# Reshaping a nanobody against an antitoxin VbhA domain

The target was an antitoxin VbhA domain-containing protein from Cyanophyceae, and the binder a 122-residue nanobody.

Target sequence: MGSIGEIVRHAMYSNHLSAEAEHQLRKLLRGGCTLDDTRAFTQLQAAIVDGWVTQESRERWLQQTQREMVMLR

Starting nanobody: QVQLQESGGGLVQAGGSLRLSCAASGNISIIFYTGWYRQAPGKEREFVAGILRGGGTNYADSVKGRFTISRDNAKNTVYLQMNSLKPEDTAVYYCAVNLFNSGPRVEDYDYWGQGTQVTVSS

Backbone model:
């Protein structure tokens, strides 16, 4: 099991993907990955779509977008 | 690794139509969101339209009602149908892939195509 699998397992267990963990996953995926790594990553993506795992980066983006819309009014 | 190839750009008169294609190859199973961006001379790259793996779409206000994004899963290709083109649509159009979310920030996109020029003459 590689570092991708460990990051995914932690995110799935904690129901949360930190921005730092997300950055690490992007870096690791650029270096190539195994079929097992791809399967783990796509499981994480599905969990994010389903709402099982929240993303720190997504929450920050949504808060910024809401704040900007308020400022424009 | 994901590779993106844009095609379909060209010169068209105002009011005309073009269809852009973005063909994806490589490890395509990790693609979460595919977006189209454009950059006119002297301006920053701006979001045009995007499509989630699950099919959800979103559009910039300036193109809503005129542009349609769609995907052919069998060909791993995302299309941007551009109708009622205006001179202000002139730009280099880029296809890009985000592995995690559908946010508009350019720096969050993991893979980019080389771009295709769209020129709309008045």
């Amino acid at each position: 099991m590689g570092s991708i699998g460990e990051i995914v397992r932690h995110a799935m267990y904690s129901n949360h993907l930190s921005a730092e963990a997300e950055h690490q996953l992007r870096k690791l995926l650029r270096g190539g990955c195994t079929l097992d790594d791809t399967r783990a990553f796509t499981q994480l993506q599905a969990a994010i779509v389903d709402g099982w795992v929240t993303q720190e980066s997504r929450e920050r983006w949504l808060q910024q977008t809401q704040r900007e819309m308020v400022m424009l009014r | 690794q994901v590779q993106l190839q844009e095609s379909g750009g060209g010169l068209v008169q105002a009011g005309g139509s073009l269809r852009l294609s973005c063909a994806a190859s490589g490890n395509i199973s990790i693609i979460f969101y595919t977006g189209w961006y454009r950059q006119a001379p002297g301006k920053e790259r701006e979001f045009v339209a995007g499509i989630l793996r699950g099919g959800g779409t979103n559009y910039a206000d300036s193109v809503k009602g005129r542009f349609t994004i769609s995907r052919d899963n069998a060909k791993n290709t995302v299309y941007l149908q551009m109708n009622s083109l205006k001179p202000e649509d002139t730009a280099v159009y880029y296809c890009a892939v985000n592995l995690f979310n559908s946010g508009p920030r350019v720096e969050d996109y993991d893979y980019w195509g080389q771009g295709t020029q769209v020129t709309v003459s008045s």

Numbering runs sequentially along each chain, without an antibody scheme. All structures and binding effects described here were computed, not measured.

The starting nanobody lay against a largely helical surface. Its Ile30 (CDR1), Leu99 and Phe100 (both CDR3) gathered around target Phe41, while Arg53 (CDR2) and the backbones of Ile30 and Leu99 hydrogen-bonded to target Gln45. Binder Asp110 formed a salt bridge with target Arg26, and Pro104 reached target Trp61. Each design was built on, and compared with, the best so far, called the template.

## 1. Phe32Thr, Arg53Asp and Phe100Tyr

Binder Phe32 rested on target Val49, Arg53 bonded to Gln45, and Phe100 sat among Leu17, Glu22, Leu25, Arg26 and Phe41. With these replacements, predicted binding was severely compromised. No reliable pose emerged, and with several contacts disturbed together, none could be singled out.

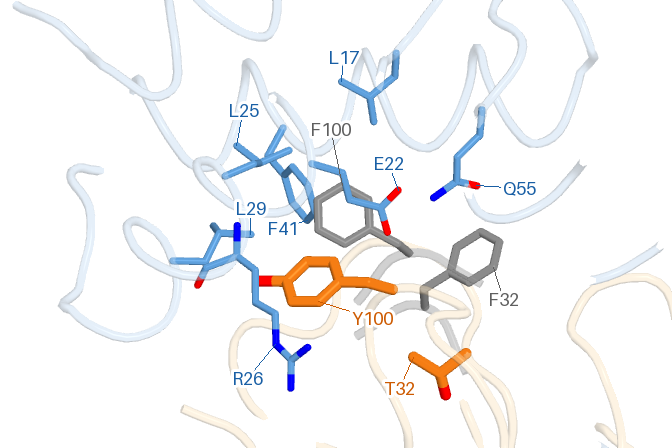
Phe100Tyr and Phe32Thr with target residues including Leu25 and Phe41; old side chains are gray, new ones orange and the target's blue. These views use one predicted model apiece and draw its polar contacts as dashes; the text counts only contacts that most of the models share.

## 2. Asn101Phe and Pro104Val

In CDR3, Asn101 only grazed the target, whereas Pro104 leaned on target Trp61. The pair was expected to leave the complex about as stable. Phe101 took up Trp61 as Val104 largely let go, perhaps an even trade.

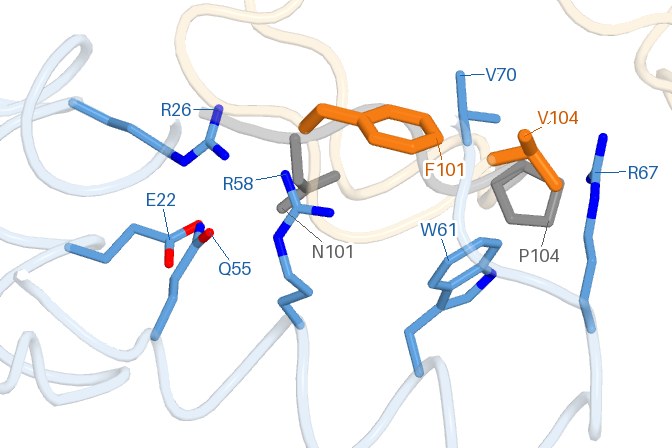
Asn101Phe and Pro104Val with target Arg58 and Trp61.

## 3. Phe100Leu and Asn101Phe

These replacements altered the ring beside target Phe41 and its loosely engaged neighbor. The variant was modelled as roughly affinity-neutral. Leu100 kept target Glu22 and Phe41 but gave up Leu17 and Leu25, while Phe101 reached Trp61 and Val70. Both backbones bonded to target Gln55, possibly offsetting the lost packing.

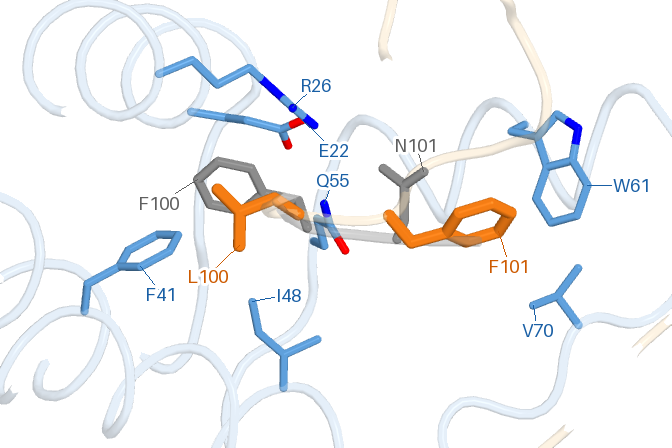
Phe100Leu and Asn101Phe with target Phe41, Gln55 and Trp61.

## 4. Ile30Leu, Phe32Leu and Asn98Leu

Binder Ile30 touched target Phe41, Phe32 touched Val49, and Asn98 hydrogen-bonded to Arg26. Three leucines left predicted binding essentially unchanged. Leu30 and Leu32 preserved their hydrophobic contacts. Leu98 lost target Arg26, but binder Ser102 picked it up, which may have compensated.

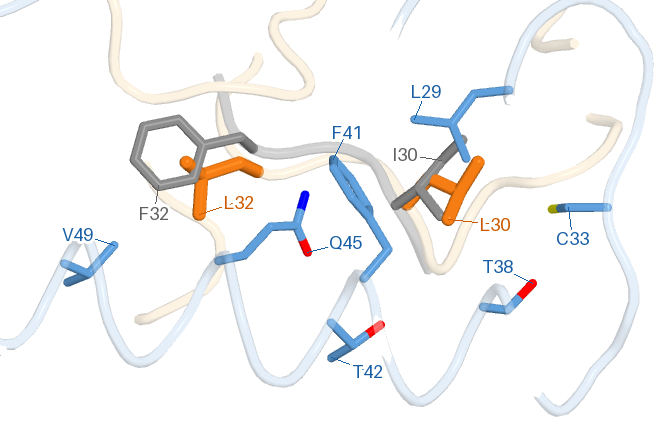
Ile30Leu and Phe32Leu with target Phe41 and Val49.

## 5. Ser29Asp and Gly103Asn

Ser29 in CDR1 brushed target Thr38, Thr42 and Gln45; Gly103 in CDR3 had no lasting partner. Making both replacements would probably have left binding much as it was. Asp29 stayed peripheral. Asn103 bonded to target Arg58 and met Trp61, while binder Gln1 lost its bond to the target's Arg30 backbone.

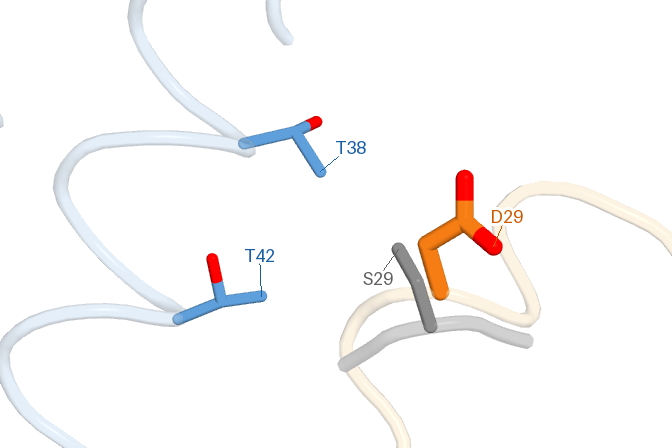
Ser29Asp with target Thr38 and Thr42.

## 6. Ile30Phe and Pro104Val

Binder Ile30 lay against target Phe41, and Pro104 against Trp61. This combination was expected to weaken the complex, and its pose was uncertain. Since Val104 had been tolerated in design 2, albeit alongside Phe101, crowding by the ring at position 30 seemed the likelier cause.

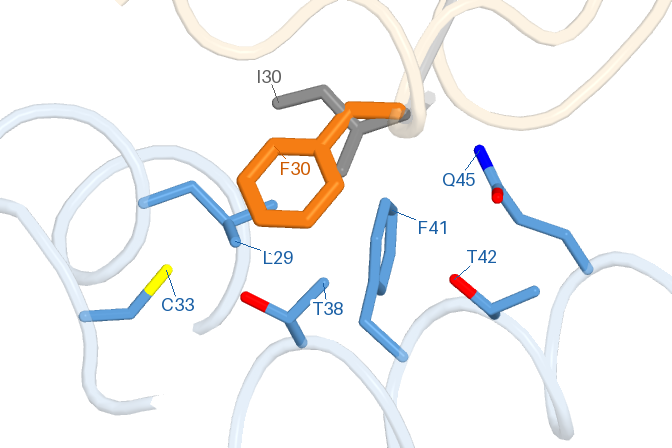
Ile30Phe with target Leu29, Thr38 and Phe41.

## 7. Phe100Leu and Ser102Arg

Binder Phe100 filled the site between target Leu25 and Phe41, while Ser102 just reached Arg58. The variant showed a large gain in predicted affinity and became the template. Leu100 contacted target Glu22, Leu25 and Phe41, its backbone bonding to Gln55. Arg102 lay against target Arg58 despite their like charges, so the contacts did not readily explain the gain. Leu100 had also featured in the neutral design 3, hinting that Arg102 or the pairing mattered.

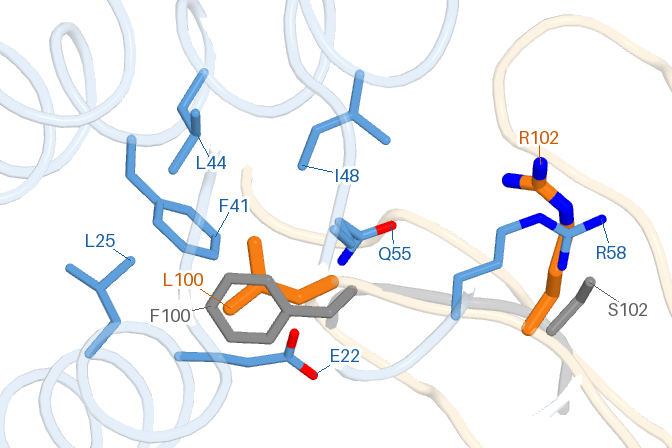
Phe100Leu and Ser102Arg with target Leu25, Phe41 and Arg58.

## 8. Leu52Thr, Asn98Gln and Asn101Phe

Leu52 in CDR2 had no steady contact; in this template Asn98 bonded to target Arg26 and Asn101 to Ser57. The replacements strengthened predicted binding, and all three were carried forward. Gln98 nearly released target Arg26, but Phe101 lay against Trp61 and Leu72. Thr52 also met Leu72, and both it and binder Gly54 bonded to the target's Arg73 backbone. Recruiting the target's C-terminal end plausibly supplied the gain.

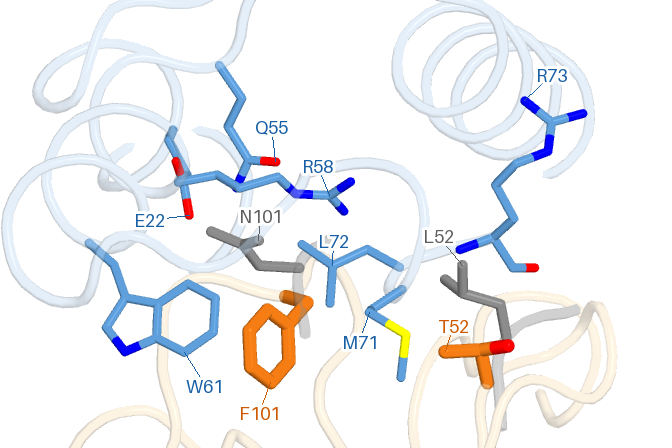
Asn101Phe and Leu52Thr with target Trp61, Leu72 and Arg73.

## 9. Arg53Leu, Thr57Ser and Tyr111Asp

Binder Arg53 bonded to target Gln45, Thr57 stood clear, and Tyr111 skimmed target Leu29 and Arg30. These changes would probably have compromised binding. Leu53 exchanged the hydrogen bond for contact with target Val49, and Ser57 stayed free. Asp111 gained a salt bridge to target Arg30, apparently too little to cover that loss and others, including binder Asn27's bond to Thr38.

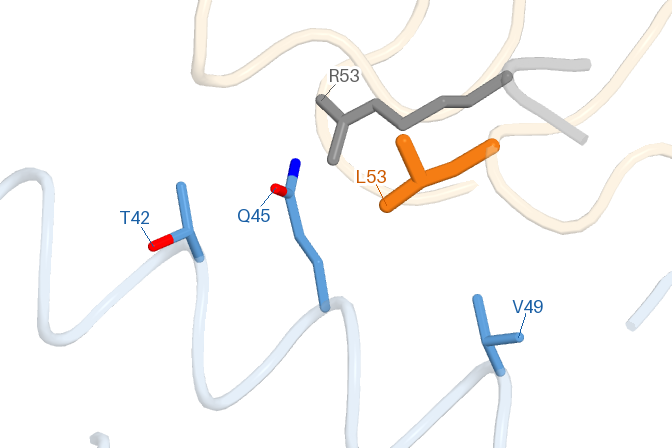
Arg53Leu with target Gln45 and Val49.

## 10. Ile28Thr, Tyr33Val and Arg53Lys

Neither Ile28 nor Tyr33 in CDR1 held the target, while Arg53 bonded to target Gln45. The set was expected to weaken the complex. Lys53 kept that bond, Thr28 stayed free and Val33 grazed target Met71. Backbone bonds from binder Gly54 to Arg73 and Phe101 to Arg58 disappeared, suggesting that the loops had shifted.

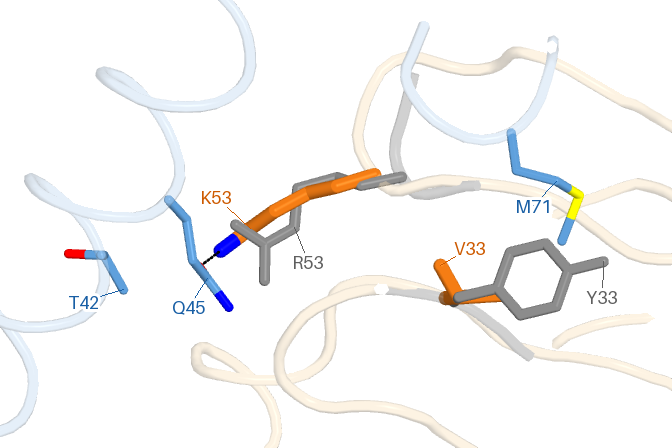
Arg53Lys and Tyr33Val with target Gln45 and Met71.

## 11. Ser29Asn, Gly54Met and Leu99Gly

Binder Ser29 was peripheral, Gly54 paired backbones with target Arg73, and Leu99 nestled against target Leu29 and Phe41. The variant was computed to be strongly affinity-reducing, with no dependable pose. Glycine removed a central hydrophobic side chain, and methionine may have crowded the CDR2 turn; either could have been responsible.

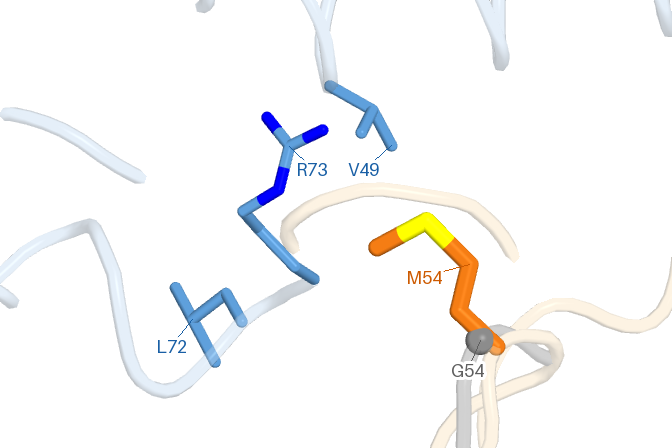
Gly54Met laid onto the template's pose, with target Val49, Leu72 and Arg73.

## 12. Leu99Met and Asp110Gln

Binder Leu99 touched target Leu29 and Phe41, and Asp110 paired with Arg26. The replacements weakened predicted binding sharply. Met99 kept Phe41 but lost Leu29, while neutral Gln110 touched Arg26 without a salt bridge. Both losses probably counted.

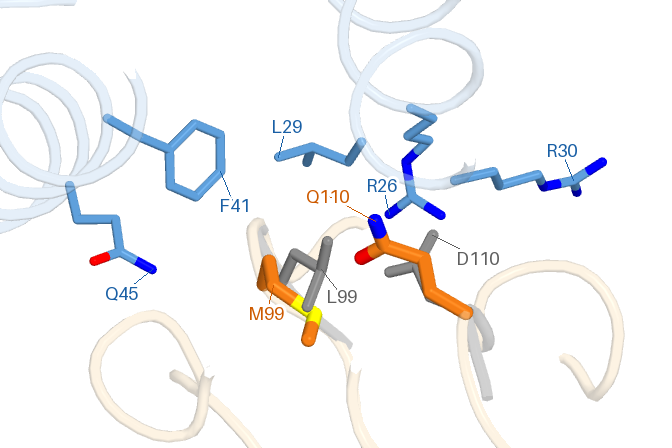
Leu99Met and Asp110Gln with target Arg26, Leu29 and Phe41.

## 13. Thr57Pro and Arg102Leu

Binder Thr57 was off the interface, and Arg102 now lay alongside target Arg26. With both replaced, binding would probably have suffered badly. Leu102 contacted target Glu22 and Arg26, so removing the like charge brought no evident rescue. Pro57 touched nothing but may have distorted CDR2, since binder Gly54 lost its bond to Arg73.

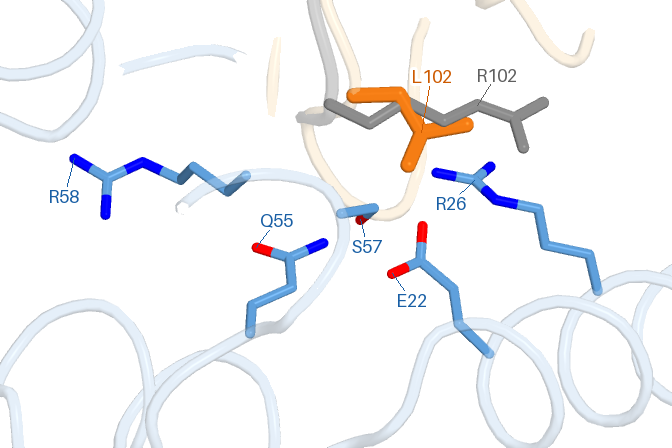
Arg102Leu with target Glu22 and Arg26.

## 14. Phe101Thr, Asp108Tyr and Tyr111Val

Binder Phe101 bridged target Trp61 and Leu72; Asp108 and Tyr111 made only glancing contacts. These replacements were expected to weaken the complex greatly, and the model settled on no trustworthy pose. Losing the ring at 101 was a plausible cause, though it was not isolated.

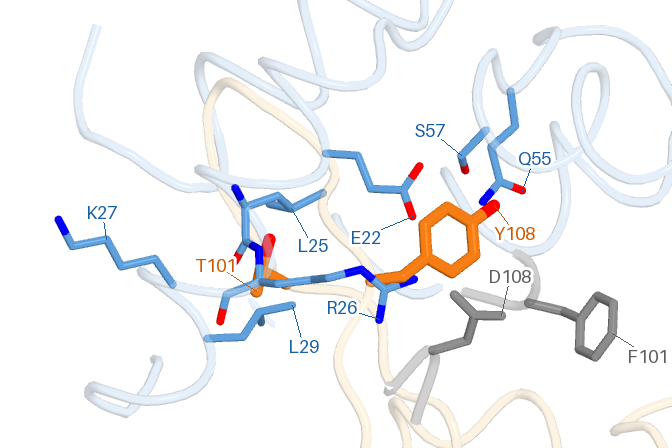
Phe101Thr and Asp108Tyr laid onto the template's pose, with target Arg26 and Gln55.

## 15. Gly56Ile and Pro104Leu

Gly56 in CDR2 had no stable partner, while Pro104 rested on target Trp61. The variant was predicted to enhance affinity and became the template. Ile56 lay against target Met71 and Arg73, Leu104 retained Trp61, and binder Asn58 gained a hydrogen bond to Arg67. The wider CDR2 footprint was the likely benefit, although Leu104 may have contributed.

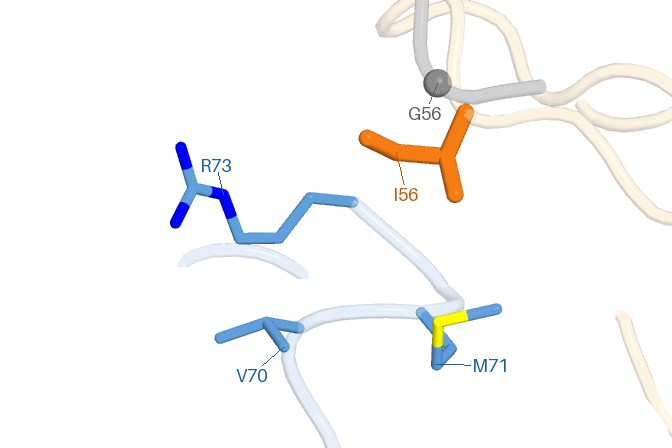
Gly56Ile with target Val70, Met71 and Arg73.

## 16. Ile30Ala and Arg53Thr

Binder Ile30 touched target Phe41, and both its backbone and Arg53 bonded to Gln45. Shortening the two greatly weakened predicted binding. Ala30 kept its partners, presumably with less buried surface, while Thr53 no longer reached the target.

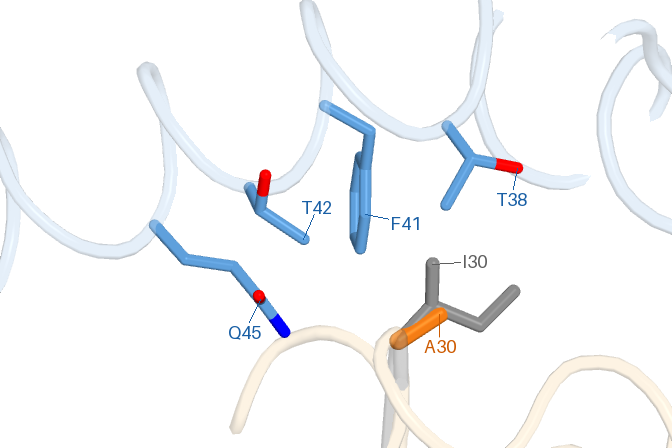
Ile30Ala with target Phe41 and Gln45.

## 17. Phe32His and Leu100Val

Binder Phe32 covered target Val49; Leu100 touched Glu22 and Phe41, its backbone bonding to Arg26. These replacements would probably have cost much of the binding. His32 left Val49 to bond with the target's Leu72 backbone, and Val100 kept its packing partners but lost the Arg26 bond. A new salt bridge from binder Arg102 to Glu22 apparently could not compensate.

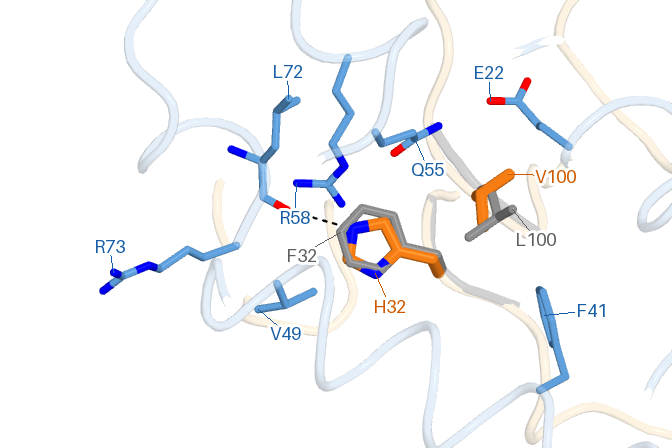
Leu100Val and Phe32His with target Phe41, Val49 and Leu72.

## 18. Phe101Gly and Leu104Pro

Binder Phe101 spanned target Trp61 and Leu72, and Leu104 shared Trp61. The pair was expected to weaken the complex substantially. Pro104 still touched Trp61, but Gly101 offered only a backbone bond to target Arg58. Binder Thr52, Gly54 and Ile56 all lost contacts, suggesting that the ring had helped hold the target's C-terminal end against CDR2.

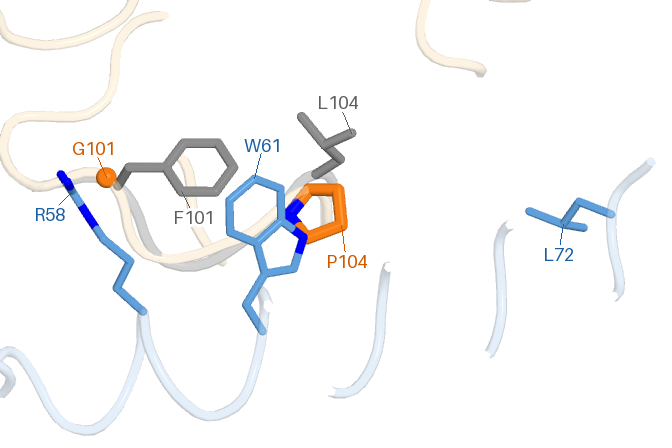
Phe101Gly and Leu104Pro with target Arg58, Trp61 and Leu72.

## The final design

Design 15 was the best overall, carrying Leu52Thr, Gly56Ile, Asn98Gln, Phe100Leu, Asn101Phe, Ser102Arg and Pro104Leu. Its interface was modelled confidently, and its predicted binding far exceeded that of the starting nanobody.

Final sequence: QVQLQESGGGLVQAGGSLRLSCAASGNISIIFYTGWYRQAPGKEREFVAGITRGGITNYADSVKGRFTISRDNAKNTVYLQMNSLKPEDTAVYYCAVQLLFRGLRVEDYDYWGQGTQVTVSS

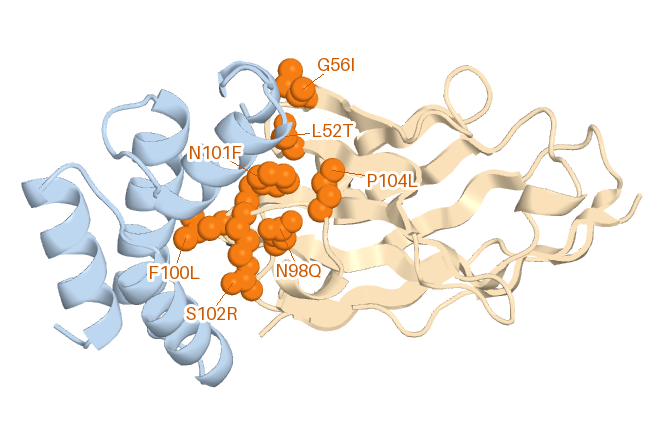
The final complex, with the target pale blue, the binder pale orange and side chains differing from the start as orange spheres.

## What this target wants

The predictions favored medium aliphatic side chains around target Phe41 (binder Ile30, Leu99 and Leu100) and a hydrophobic residue at binder position 32 over Val49. They also favored binder Arg53 reaching target Gln45, Asp110 pairing with Arg26, and Arg102 despite its positive neighbors.

The preferred designs additionally engaged target Trp61 and the stretch from Met71 to Arg73, using an aromatic ring at binder position 101, Leu104, and a CDR2 carrying Thr52, Gly54 and Ile56.

Because replacements always came in groups, the cautions are inferences. The predictions argued against a ring or alanine at binder position 30, polar residues at 32, glycine or methionine at 99, small residues at 101, proline at 57, and giving up Arg53 or the charge at 110. New salt bridges did not make up for disruption of the established interface.